# Side chains at a nanobody interface with ClpS

The target, the ATP-dependent Clp protease adapter protein ClpS from Mycobacteriales: MGLCNTNLTLSAAQATPEAVEYTEILEAEDRPWVTVVWDDPVNLMHYVTYIFQKLFGYSKAKATELMLQVHNEGKAVVSSGSRDKMEHDVRRLHAAGLWATMQRDD

The starting nanobody: QVQLQESGGGLVQAGGSLRLSCTTSGRTFSLAVMSWFRQAPGEEREFVGAIKLKGDSTYYADSVKGRFTISRDNAKNTFYLQMNSLKTEDTAVYYCAAAKEYLSIMEEFFDYWGQGTQVTVSS

Computed backbone of the complex, before any changes:
């Protein structure tokens, strides 16, 4: 977006429309994707906790909470962000031996 | 390069059972996942379940968990959907689908599709 477009607001009303357009563009572009980890009987609970800490930087307490959600509810959302970032996260989880998929958070 | 063909659909009474088959051919060595989807009239196609081709782990939508089972017979290049305790809500065209990389349960992530087989559950 060029500087002229940003500076085309001539009044309070013009500034308001520009702000709204910017917000709508960001919301559409940032509409979240999520990575979901699924329960998989081949993985030990402490290993799942370790991988959540290693890949996502969670505290042991938070990683344990997510692991228990996977175990008790069958799945947990472990990250969110752009499509490309979630594809990367899914691939990292697969490489670590965990089962994961991505989807829109809607 | 991969062809999928469903069979085994038909009319069944509520509470009954039916087994669908999905026969695969072509360059199947590159596939990571096979999934079943279904579409009722006027609705979007929805995920039913999947089987990972490495390790044979299975996953199911909440609406069918405990009633449907996916299995495979490698000697016949065939995947099955065993549907038990059928409900009228299970009436749909059922599709098998496959993908080279299992990134998502969303239909747009699946590369290959069968033609579909109708399942009708009468009350």
């Amino acid at each position: 977006m060029g500087l002229c477009n940003t500076n085309l607001t001539l009044s309070a009303a013009q500034a308001t429309p520009e702000a709204v357009e910017y917000t709508e563009i960001l919301e559409a572009e940032d509409r979240p994707w999520v990575t979901v980890v699924w329960d998989d009987p081949v993985n030990l609970m402490h290993y799942v906790t370790y991988i959540f800490q290693k890949l996502f930087g969670y505290s042991k307490a938070k990683a344990t909470e997510l692991m228990l959600q996977v175990h008790n509810e069958g799945k947990a959302v472990v990250s969110s962000g752009s499509r490309d970032k979630m594809e990367h996260d899914v691939r990292r989880l697969h490489a670590a031996g965990l089962w994961a998929t991505m989807q829109r958070d809607d | 390069q991969v062809q999928l063909q469903e069979s085994g659909g038909g009319l069944v009474q509520a509470g009954g059972s039916l087994r669908l088959s999905c026969t695969t051919s072509g360059r199947t060595f590159s596939l990571a996942v096979m999934s079943w989807f279904r579409q009722a009239p006027g609705e979007e196609r929805e995920f039913v379940g999947a089987i990972k081709l490495k390790g044979d782990s299975t996953y199911y939508a909440d609406s069918v968990k405990g009633r449907f089972t996916i299995s495979r017979d490698n000697a016949k290049n065939t995947f099955y959907l065993q549907m038990n305790s059928l409900k009228t809500e299970d009436t749909a065209v059922y599709y098998c689908a496959a993908a080279k990389e299992y990134l998502s349960i969303m239909e747009e992530f699946f590369d290959y599709w069968g033609q579909g087989t109708q399942v009708t559950v009468s009350s």

The site on ClpS combined helical residues (R83, E87, V90, R91, H94), strand residues (W33, W38, A100 through R104) and the loop residues D40 and W99. The nanobody met it with its CDR2 and CDR3 loops. Numbering runs sequentially along each chain rather than following an antibody scheme. Every structure and every effect on binding described here came from computation, with nothing measured in the laboratory.

## CDR3 along the target strand

The first variant carried Y102→L in CDR3, where tyrosine had rested against target W99 and T101. Predicted affinity was higher, and this became the working design. Leucine touched W99 but not T101, while binder K52 lost target W99 and binder M106 lost target W33. These losses do not explain the gain, though a smaller side chain may have suited the loop better.

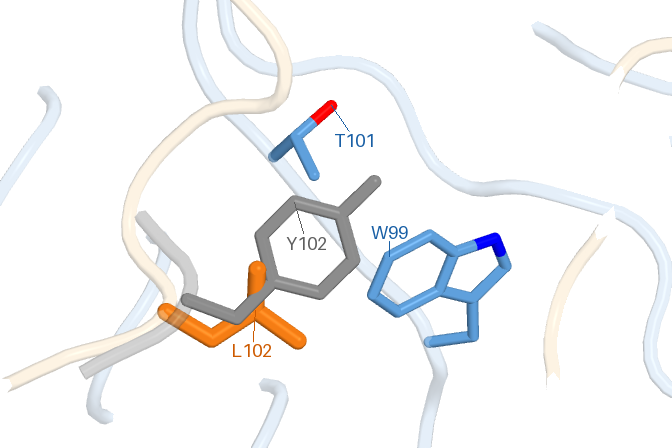
Y102→L beside target W99 and T101, with the old side chain gray, the new one orange and target residues blue. Here and below, any dashes link polar atoms that lie close in one sampled model; a bond that most other predictions lack is treated as absent in the text.

Next door, L103→Y replaced a leucine that lay against target E87, V90, R91 and M102 and shared a backbone hydrogen bond with M102. The variant was a far poorer predicted binder and was set aside. It could not be placed reliably on ClpS, perhaps because the ring was too large for the space between helix and strand.

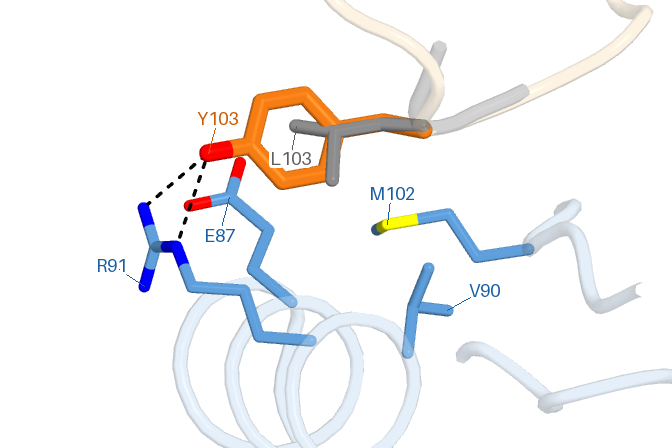
L103→Y with target E87, V90, R91 and M102.

M106→G removed a CDR3 side chain that touched target Q103. This was expected to hurt binding, so methionine stayed. Glycine made no lasting contact, although binder K52 now reached target W99 and binder Y59 reached target W38. Lost packing and a more flexible backbone probably outweighed those additions.

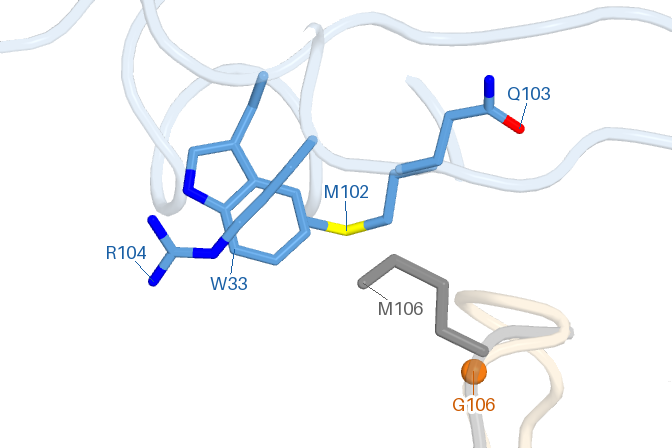
M106→G near target W33, M102, Q103 and R104.

## CDR2 and the target tryptophans

In CDR2, Y59→L exchanged a tyrosine lying against target W99 for a smaller, aliphatic residue. The result was a better predicted binder, and the replacement was carried forward. Leucine contacted both W38 and W99 of ClpS, and binder K52 regained W99. A compact hydrophobic group seemed to fit these indole rings more comfortably.

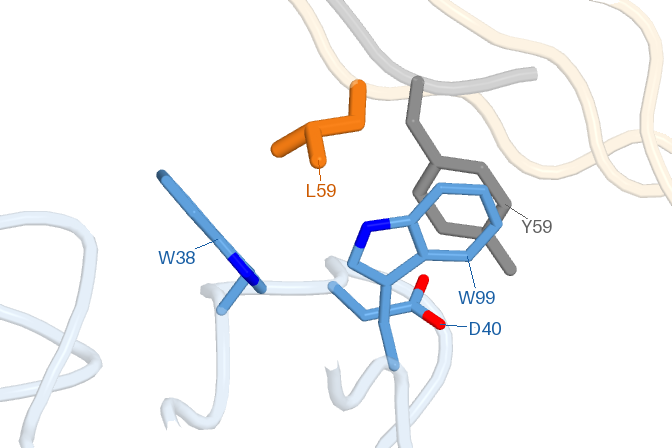
Y59→L alongside target W38, D40 and W99.

## Between helix and strand

L103→V shortened the side chain that reached target E87, V90 and R91. Predicted affinity was much lower, and leucine was retained. Valine kept the backbone hydrogen bond and leaned on target M102, but lost the helix. Salt bridges appeared from binder K52 and D62 to target D40 and K75, respectively, and binder L102 met target T101. Apparently these could not make up for the missing helix contacts.

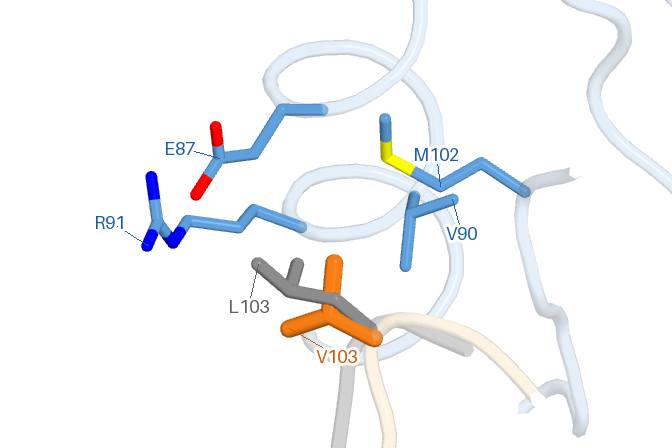
L103→V among target E87, V90, R91 and M102.

L103→I kept the volume of that helix-facing leucine but moved its branch closer to the backbone. It was a poorer predicted binder and was not adopted. Isoleucine preserved the backbone bond and touched target R91 and M102, but not E87 or V90. Binder D62 again paired with target K75, and binder L102 met target T101. Keeping part of the helix contact may explain why isoleucine cost less than valine.

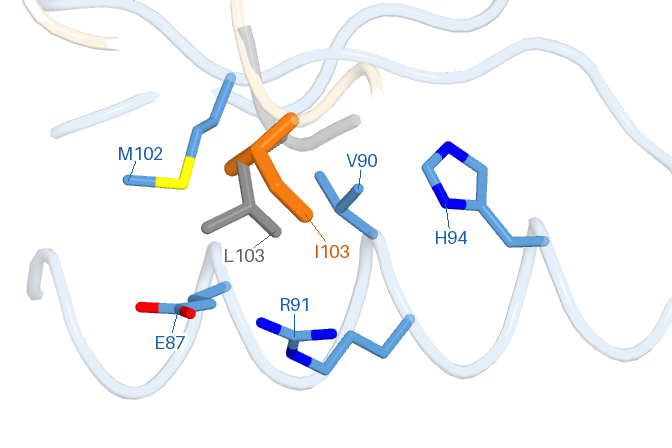
L103→I with target E87, V90, R91, H94 and M102.

## CDR3 from W38 to the helix

I105→Y put a phenol ring where a CDR3 isoleucine had touched target W38. The replacement was expected to help binding and joined the working design. Tyrosine lay against target W38 and T101 and hydrogen-bonded to W99. Binder L102 shifted from target W99 to T101, and binder M106 reached target R104. The likely benefit was a broad packing surface combined with a polar group.

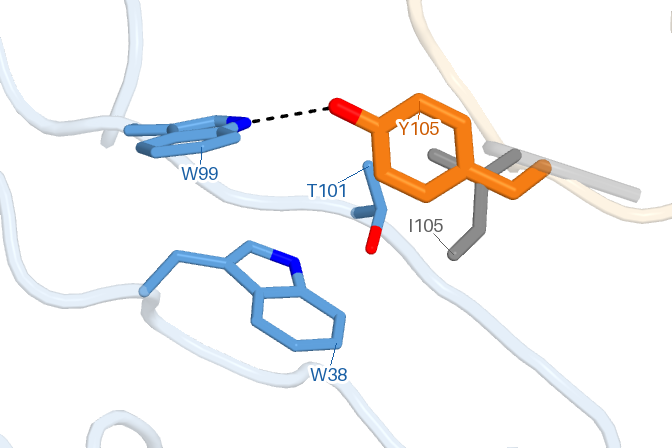
I105→Y beside target W38, W99 and T101.

With L103→G, the side chain resting on target E87, V90 and R91 was removed altogether. Predicted affinity fell sharply, leaving the working design unchanged. No dependable binding arrangement emerged. Glycine can still form backbone hydrogen bonds, but it presumably left a gap against the helix and loosened the loop.

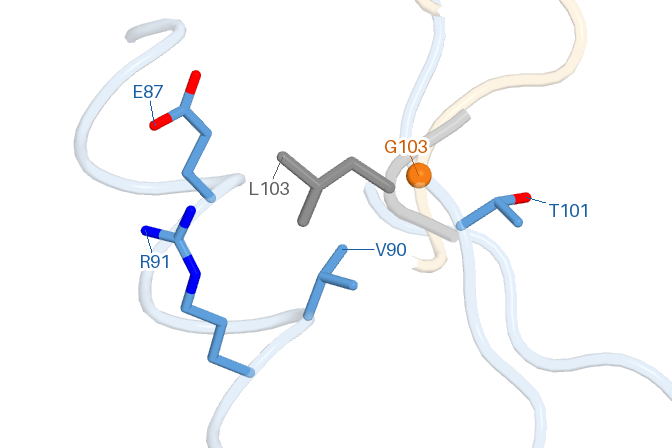
L103→G, overlaid on the earlier design's pose, with target E87, V90, R91 and T101.

## Around W99 and T101

L59→Y restored the starting residue in place of the leucine that contacted target W38 and W99. The reversal was expected to hurt binding, and leucine stayed. Tyrosine now touched the same tryptophans, so the contact partners alone did not explain the difference. The preference for leucine nevertheless held with binder Y105 present.

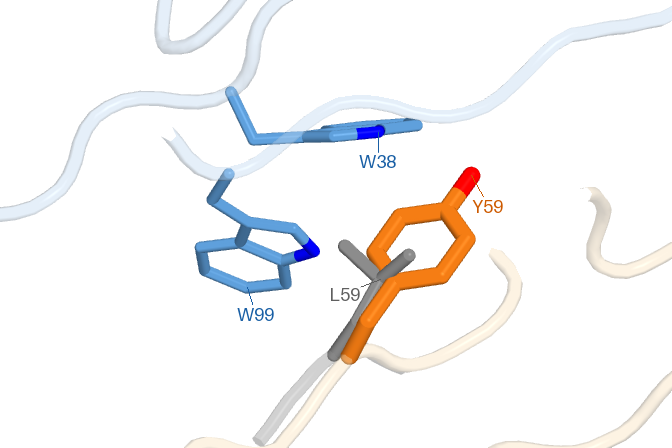
L59→Y next to target W38 and W99.

Another reversal, L102→Y, replaced a leucine that by now rested on target T101. This made a far poorer predicted binder, which was dropped. Tyrosine also touched T101, leaving no obvious cause among the contacts. Its rigid ring may have been harder to accommodate.

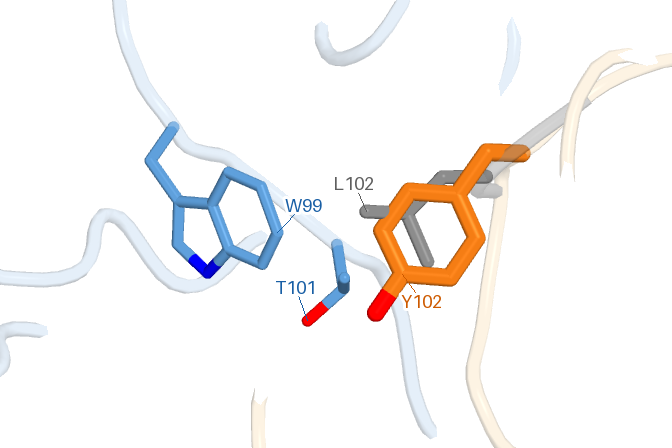
L102→Y near target W99 and T101.

L102→F placed a ring without a hydroxyl at the same spot against target T101. Predicted affinity was much lower than with leucine, which was kept. Phenylalanine contacted target W99 as well as T101, and binder E108 formed a salt bridge with target R104. Added contacts were thus a poor guide here. Taken with tyrosine, the result suggested that the trouble lay in the ring itself.

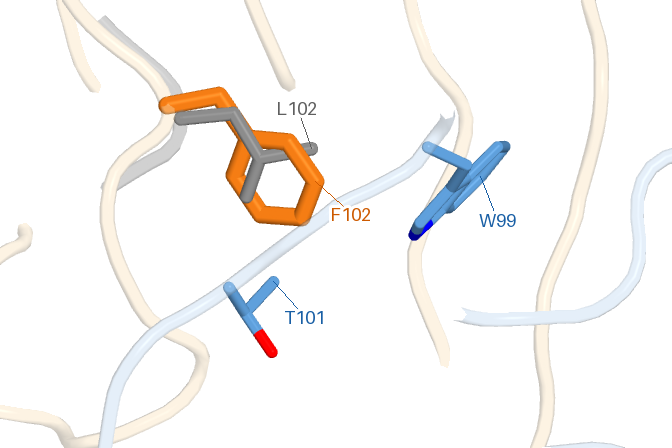
L102→F with target W99 and T101.

## The patch at W33 and R83

F109→L changed a CDR3 phenylalanine nestled against target W33, R83 and M102. It was expected to hurt binding greatly and was not carried forward. The variant's position on ClpS was uncertain. A flat aromatic face can pack well with tryptophan, arginine and methionine, and leucine probably could not supply an equivalent surface.

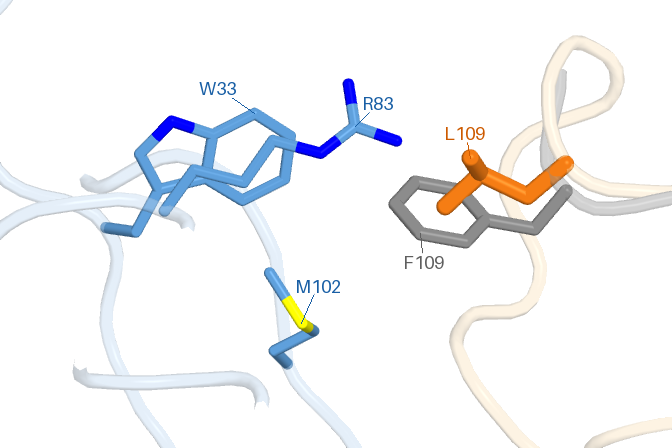
F109→L, superimposed on the earlier design's pose, with target W33, R83 and M102.

## The strand at T101 and M102

L102→Q introduced a polar amide where leucine touched target T101. The variant was a poorer predicted binder, so L102 remained. Glutamine only grazed target V90, H94, W99, A100 and T101. Its flexibility may have made it easier to house than a ring, while its polarity made it less suited to packing than leucine.

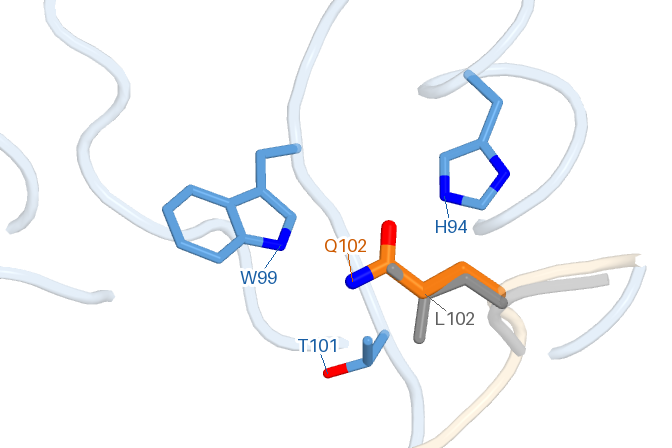
L102→Q beside target H94, W99 and T101.

S104→V replaced a CDR3 serine that sat against target M102 and hydrogen-bonded to its backbone. Predicted affinity was far lower, and serine was kept. The modelled complex was too uncertain for contacts to be assigned. Valine lacks the hydroxyl and adds bulk near the main chain, either of which could have disturbed the pairing with the strand.

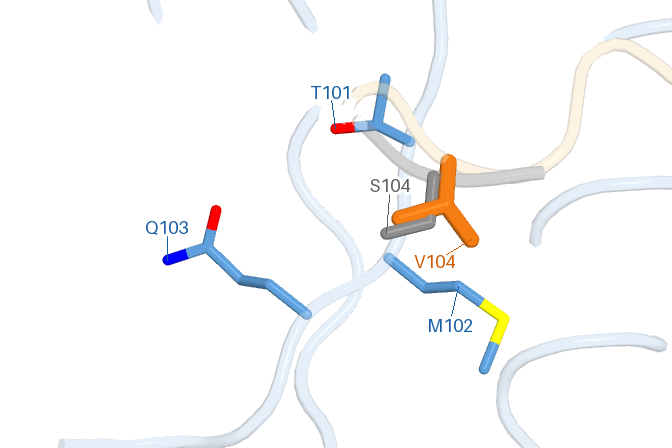
S104→V along target T101, M102 and Q103.

S104→K exchanged the same serine, bonded to target M102, for a long, charged residue. This too was a much poorer predicted binder and was discarded. It had no reliable placement on the target. Lysine can donate hydrogen bonds, but its amine probably lay too far out to stand in for the serine hydroxyl.

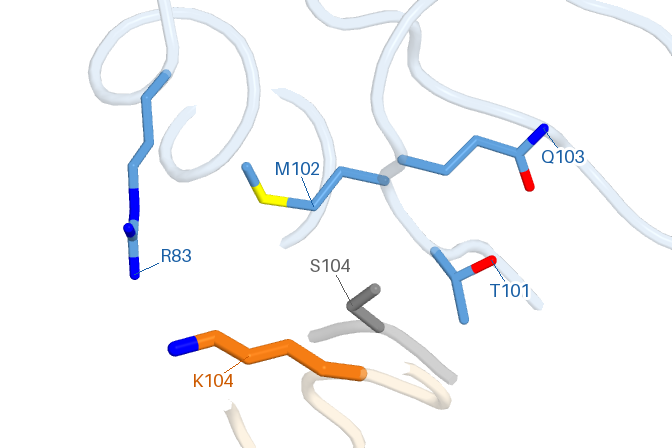
S104→K, overlaid on the earlier design's pose, with target R83, T101, M102 and Q103.

## The tryptophan surface and the helix

Y105→L replaced the tyrosine that touched target W38 and T101 and hydrogen-bonded to W99. Predicted affinity was lower, so the working design kept tyrosine. Leucine retained only T101. Binder L102 picked up contacts with target H94 and W99, including a backbone hydrogen bond to H94, but these apparently did not compensate. Both aliphatic residues at binder position 105 ranked below tyrosine, consistent with a role for its ring, its hydroxyl or both.

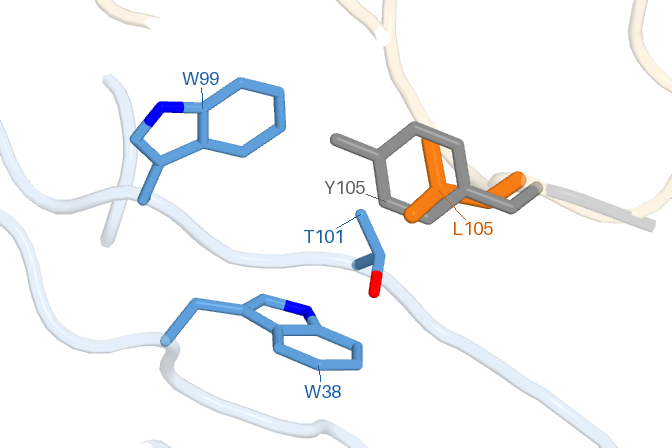
Y105→L near target W38, W99 and T101.

L103→Q offered a polar side chain where leucine met target E87, V90 and R91. The replacement was expected to hurt binding severely, and it was left out. Only the backbone hydrogen bond to target M102 survived. Although E87 and R91 are charged, their aliphatic stems probably formed a nonpolar surface with V90 that suited an amide poorly.

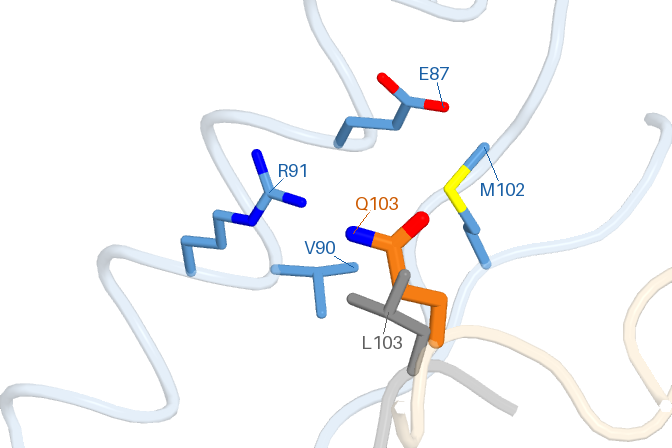
L103→Q among target E87, V90, R91 and M102.

L59→W brought an indole to the CDR2 position where leucine touched target W38 and W99. The outcome was a far poorer predicted binder, and leucine stayed. The new tryptophan contacted only target W99, which binder K52 no longer touched. The order of leucine, then tyrosine, then tryptophan suggested that increasing bulk spoiled the fit.

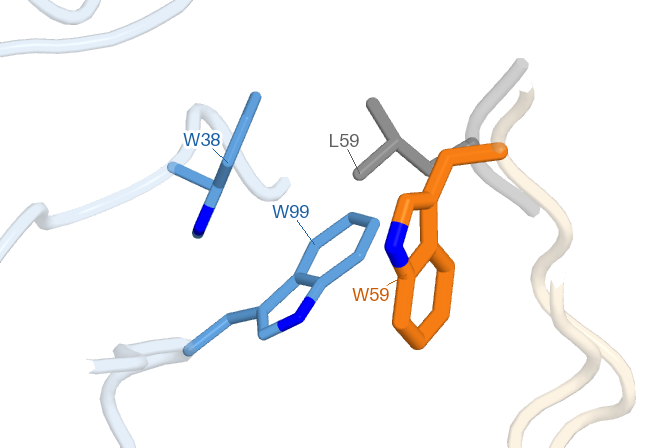
L59→W beside target W38 and W99.

## The whole interface

The best design overall carried Y59→L/Y102→L/I105→Y. It was a far better predicted binder than the start, and its interface was modelled with confidence.

Its sequence: QVQLQESGGGLVQAGGSLRLSCTTSGRTFSLAVMSWFRQAPGEEREFVGAIKLKGDSTLYADSVKGRFTISRDNAKNTFYLQMNSLKTEDTAVYYCAAAKELLSYMEEFFDYWGQGTQVTVSS

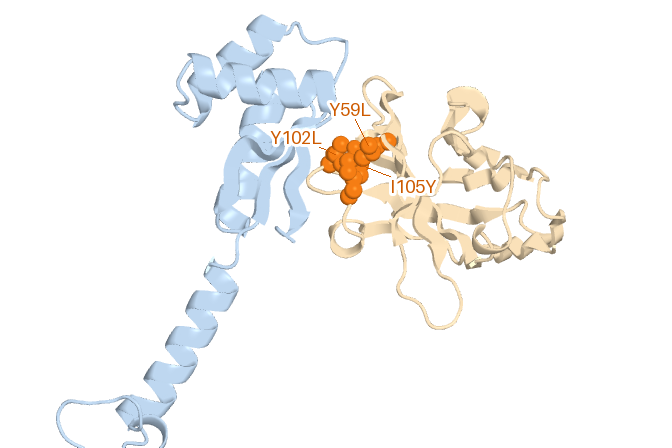
The final complex, with ClpS pale blue, the nanobody pale orange and side chains that differ from the start shown as orange spheres.

The predictions favored a CDR3 held against the target strand and anchored by binder L103, S104 and F109. Position 103 called for leucine, which reached the target helix while its backbone bonded to target M102. Position 104 favored small, hydrogen-bonding serine, and position 109 an aromatic ring against target W33, R83 and M102.

Around that core, the preferred binder residues were leucine at 59 and 102, tyrosine at 105 and methionine over glycine at 106. Salt bridges from binder K52 to target D40 and from binder E101 to target R91 were present in the final model, but no variant tested them directly.

The predictions argued against aromatic bulk at binder positions 59 and 102, glutamine in place of the CDR3 leucines, larger side chains at 104, leucine at 105 or 109, and every tested change of size or branching at 103. They favored a hydrophobic shape matched to each patch of ClpS, and extra contacts elsewhere did not offset a poor fit at the core.